Nanobody changes at a serine loop of FmdE

A serine in a short loop between two strands lay at the centre of the site on FmdE, a Terrabacteria protein from the molybdenum formylmethanofuran dehydrogenase operon. The binder was a 124-residue nanobody, numbered sequentially along its chain. All structures and outcomes were computed rather than measured, each effect coming from a comparison of predicted interfaces.

Target: MRTFEEDLQAAVAYHGHLCSGMILGVRMARLGLRELGIDEPRNYRDLIVYVEMDRCATDAVGVVTGCTPGRRRLKIIDYGKMAATFVDLASGRAVRVAARGAHFPPEGADLQAFWQELPDTEIFKCQPVQLDIPAEDLPGKPLHTVTCTRCGERVHDRRELVVDGEVLCRACARGAYYNVR

Starting nanobody: DVQLVESGGGLVHPGGSLRLSCAASGRTFSRYAMGWFRQAPGKDREFVAAIARKFNITYYADSVQGRFTISRDNDKNSVYLQMNSLKPEDTAVYYCAASRVSVNLDKESRYDYWGRGTQVTVSS

That serine was target S91, and the nanobody approached its loop with CDR2 and CDR3. Each mutant was built on and compared with the template, the best design so far.

A52->L in CDR2 made predicted binding far weaker. The alanine had rested against target S91, and the mutant had no reliable pose. Leucine was probably too large for that space.

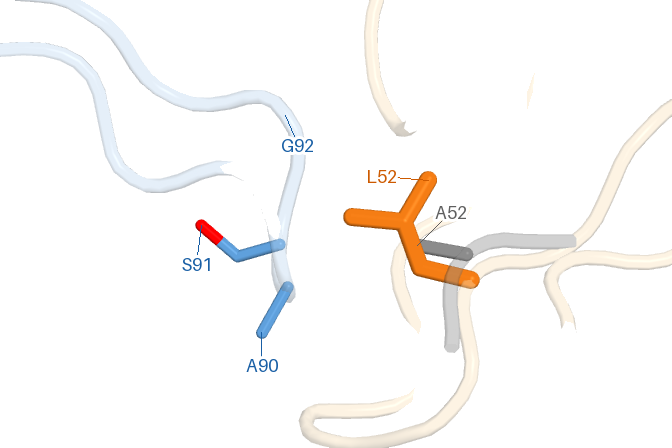
A52->L laid onto the template's pose near target A90, S91 and G92, with the old side chain gray, the new one orange and the target blue. Throughout, dashed lines are the polar contacts of just the one model drawn; only those that persist from model to model count as bonds in the text.

I57->Y/V103->N was strongly disfavored by the calculation and could not be placed with confidence. In CDR2, I57 had touched target S91 and R93, while V103 in CDR3 had lain against L89 and G92. Either the bulkier ring or a polar amide on that nonpolar patch could have been responsible.

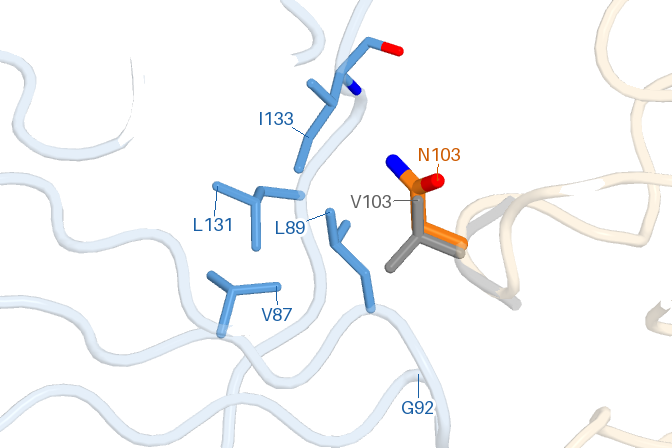
V103->N overlaid on the template's pose near target L89 and G92.

With R110->E in CDR3, the modelled interface deteriorated sharply. Arginine had hydrogen-bonded to the backbone of target I133. Glutamate is shorter and cannot donate such a bond, which may explain why no convincing pose emerged.

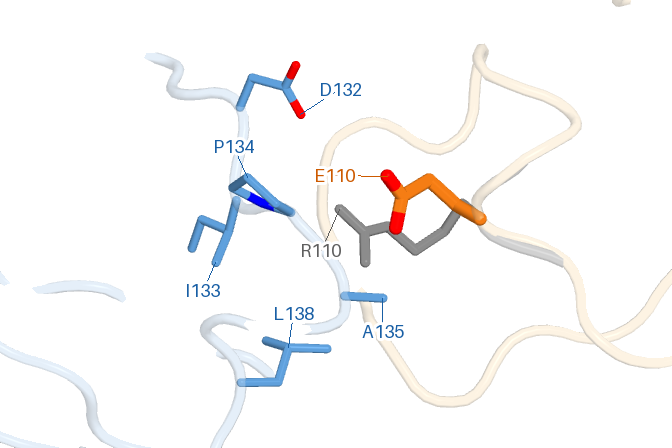
R110->E overlaid on the template's pose near target D132 and I133.

S102->P in CDR3 greatly reduced predicted binding and left the pose uncertain. The serine had made a backbone-to-backbone hydrogen bond with target L89, bonded to the A90 backbone and touched S91. Proline lacks both a hydroxyl and a backbone NH, so it probably could not sustain this pairing.

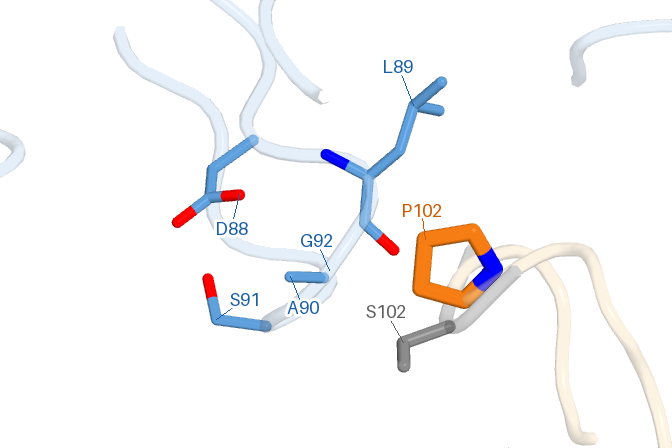
S102->P overlaid on the template's pose near target L89, A90 and S91.

Predicted binding was also far weaker with R110->A, again without a dependable pose. Since a neutral replacement fared badly too, the lost bond to target I133 seemed a likelier cause than glutamate's negative charge alone.

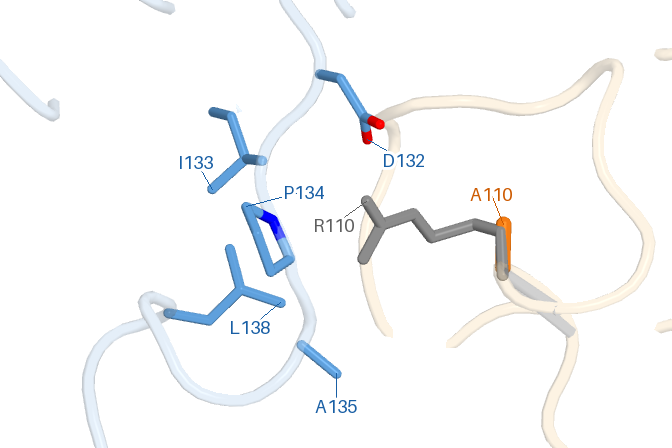
R110->A overlaid on the template's pose near target I133 and P134.

The calculation heavily disfavored K54->R/S102->L and settled on no clear pose. In CDR2, K54 had hydrogen-bonded to target Y44 and paired its backbone with A90. Arginine kept the charge, whereas leucine at 102 put bulk in place of a hydroxyl, but the two effects could not be separated.

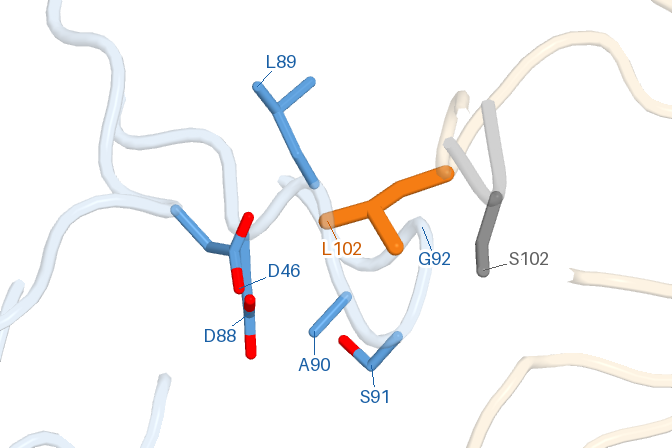
S102->L overlaid on the template's pose near target L89, A90 and S91.

N56->D/Y59->Q in CDR2 improved the modelled interface, and this mutant became the template. Y59 had only grazed target S91 and G92, while N56 and both new residues made no lasting contact. Nanobody K54 gained packing against S91. The contacts did not clearly explain the gain or show which change mattered.

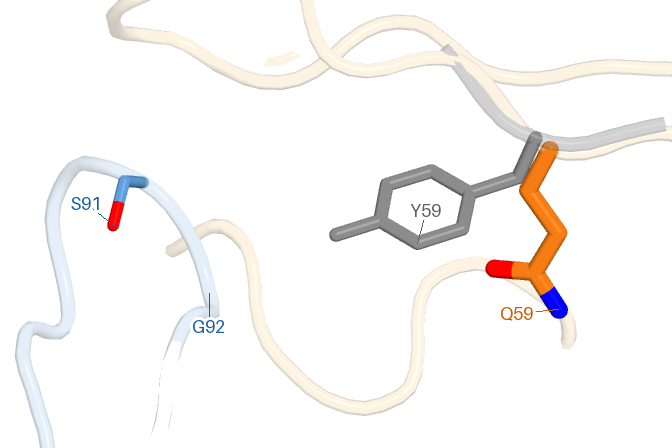
Y59->Q near target S91 and G92.

R53->N/K54->D in CDR2 weakened predicted binding greatly, leaving no trustworthy pose. Both original residues had lain against target A90 and bonded to its backbone, and R53 had formed a salt bridge with D46. Removing two positive charges and adding a negative one near target D46 and D88 may have been too much together.

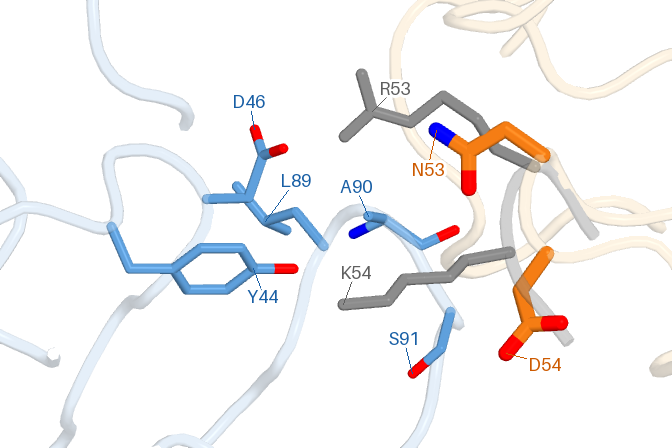
R53->N/K54->D near target Y44, D46 and A90.

The modelled interface deteriorated badly with A52->S/R110->F, and the pose was uncertain. Serine added a hydroxyl where alanine had met target S91, and phenylalanine could not hydrogen-bond to I133. The earlier R110 mutants suggested that losing arginine was enough, so the effect of serine remained unknown.

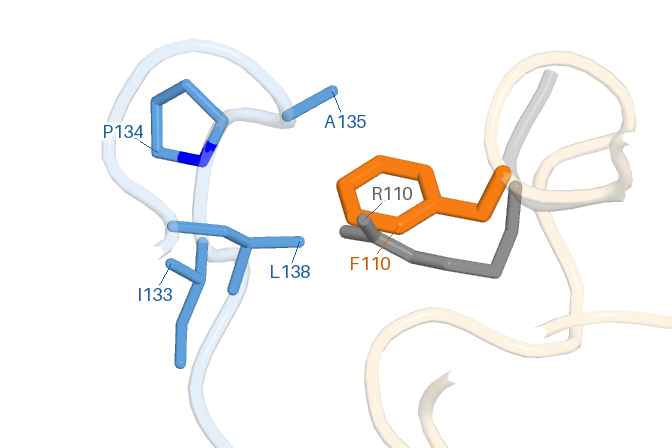
R110->F near target I133, P134, A135 and L138.

R53->Y reduced predicted binding. Tyrosine kept the backbone bond and packing with target A90, but the salt bridge to D46 became a hydrogen bond. Nanobody K54 gained a salt bridge with target D88 and S102 gained contact with A90, evidently without making up the difference.

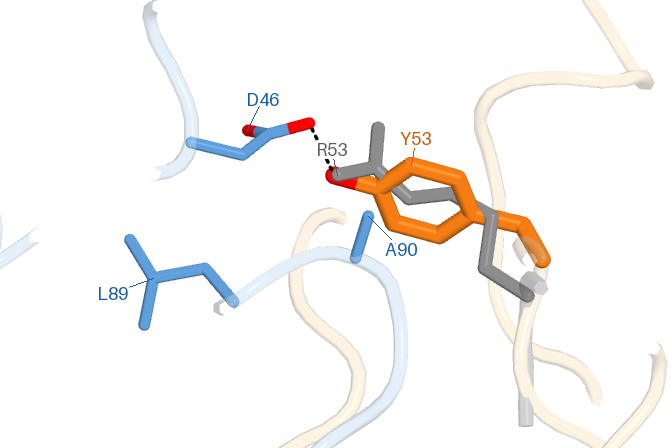
R53->Y near target D46, L89 and A90.

F55->D in CDR2 was favored by the calculation and joined the template. The ring had leaned on target S91, which aspartate scarcely reached. Meanwhile nanobody K54 formed a salt bridge with target D88, and I57 gained packing on S91. Removing the ring may have let these neighbors settle more closely.

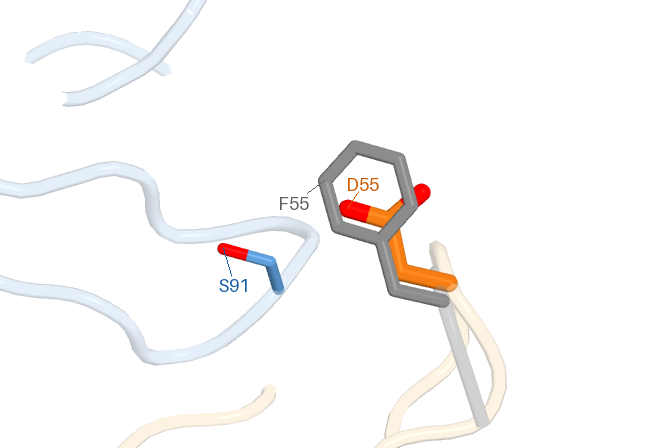
F55->D near target S91.

For N104->E in CDR3, predicted binding was much weaker. Asparagine had hydrogen-bonded to the backbones of target L131 and I133. Glutamate kept the I133 bond and touched L131 and D132, but lost the L131 bond and brought its negative charge close to D132. Both the lost bond and repulsion probably contributed.

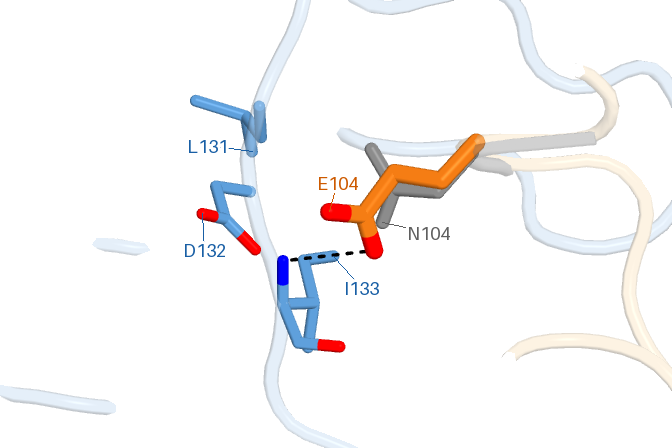
N104->E near target L131, D132 and I133.

A52->G caused a large deterioration of the modelled interface. Glycine lost the contact with target S91, as did nanobody I57, and the salt bridge from nanobody K107 to target D132 gave way to simple packing. Taken with the leucine result, this suggested a pocket sized for a methyl group.

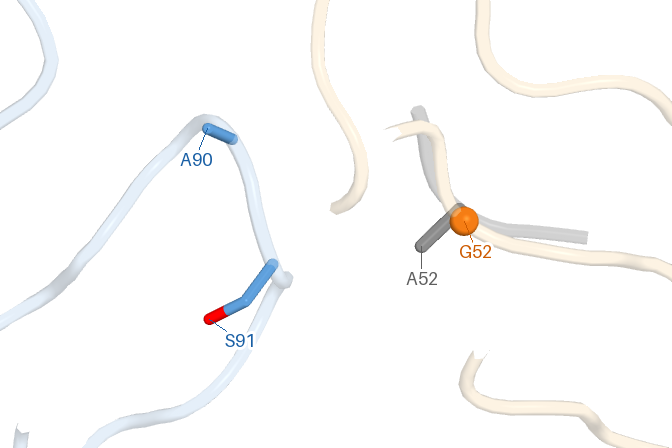
A52->G near target A90 and S91.

With R53->F, predicted binding was stronger, and the change was carried forward. Phenylalanine preserved the backbone bond and packing with target A90. It gave up the salt bridge to D46, but R31 in CDR1 took that over. Tyrosine had bonded to D46 itself, so phenylalanine may have done better by leaving it free for R31. The two rings were tested on different templates, however, so the hydroxyl was not isolated as the cause.

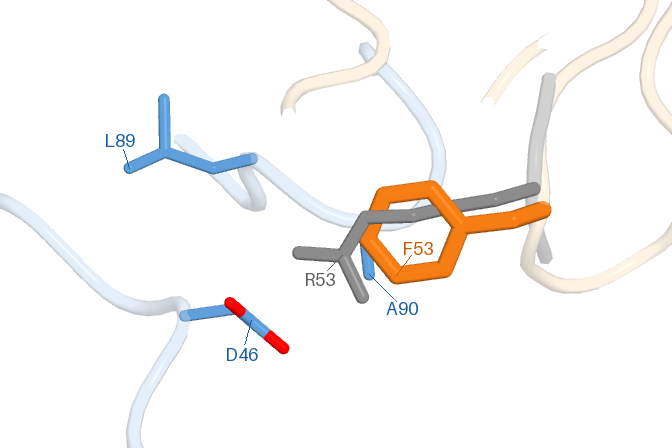
R53->F near target D46, L89 and A90.

S102->G/N104->Y sharply reduced predicted binding and yielded no reliable pose. It removed the serine hydroxyl beside target A90 and the amide that had bridged the L131 and I133 backbones. Either loss could have loosened CDR3.

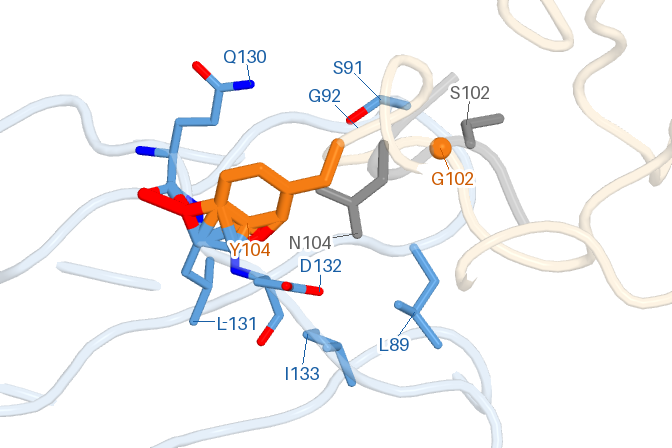
S102->G/N104->Y near target L89, S91, L131 and I133.

The best design carried R53->F/F55->D/N56->D/Y59->Q, all in CDR2. Its interface was confidently modelled, and its predicted binding was far stronger than at the start.

Final nanobody: DVQLVESGGGLVHPGGSLRLSCAASGRTFSRYAMGWFRQAPGKDREFVAAIAFKDDITQYADSVQGRFTISRDNDKNSVYLQMNSLKPEDTAVYYCAASRVSVNLDKESRYDYWGRGTQVTVSS

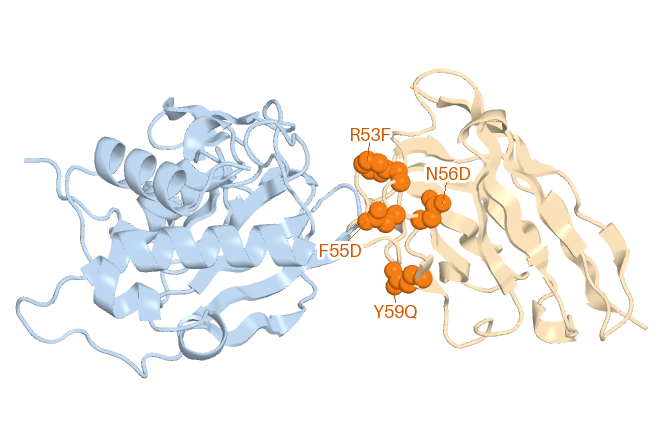
The final complex, with the target pale blue, the nanobody pale orange and the changed side chains as orange spheres.

Overall, the predictions favored a binder that hydrogen-bonded to two stretches of target backbone, L89 to A90 and L131 to I133. Nanobody positions 53, 54 and 102 held the first, and N104 and R110 held the second. This argued for a small hydroxyl side chain at 102, a neutral amide at 104, a long hydrogen-bond donor at 110 and alanine at 52 against target S91. Phenylalanine suited 53, and aspartate was preferred to a ring at 55.

The final model also placed nonpolar I57, V101 and V103 against the target, and paired R31, K54 and K107 with target D46, D88 and D132, although none of these residues was tested alone. The predictions argued against enlarging or removing the methyl at 52, proline at 102, negative charge beside target D132 and replacing R110.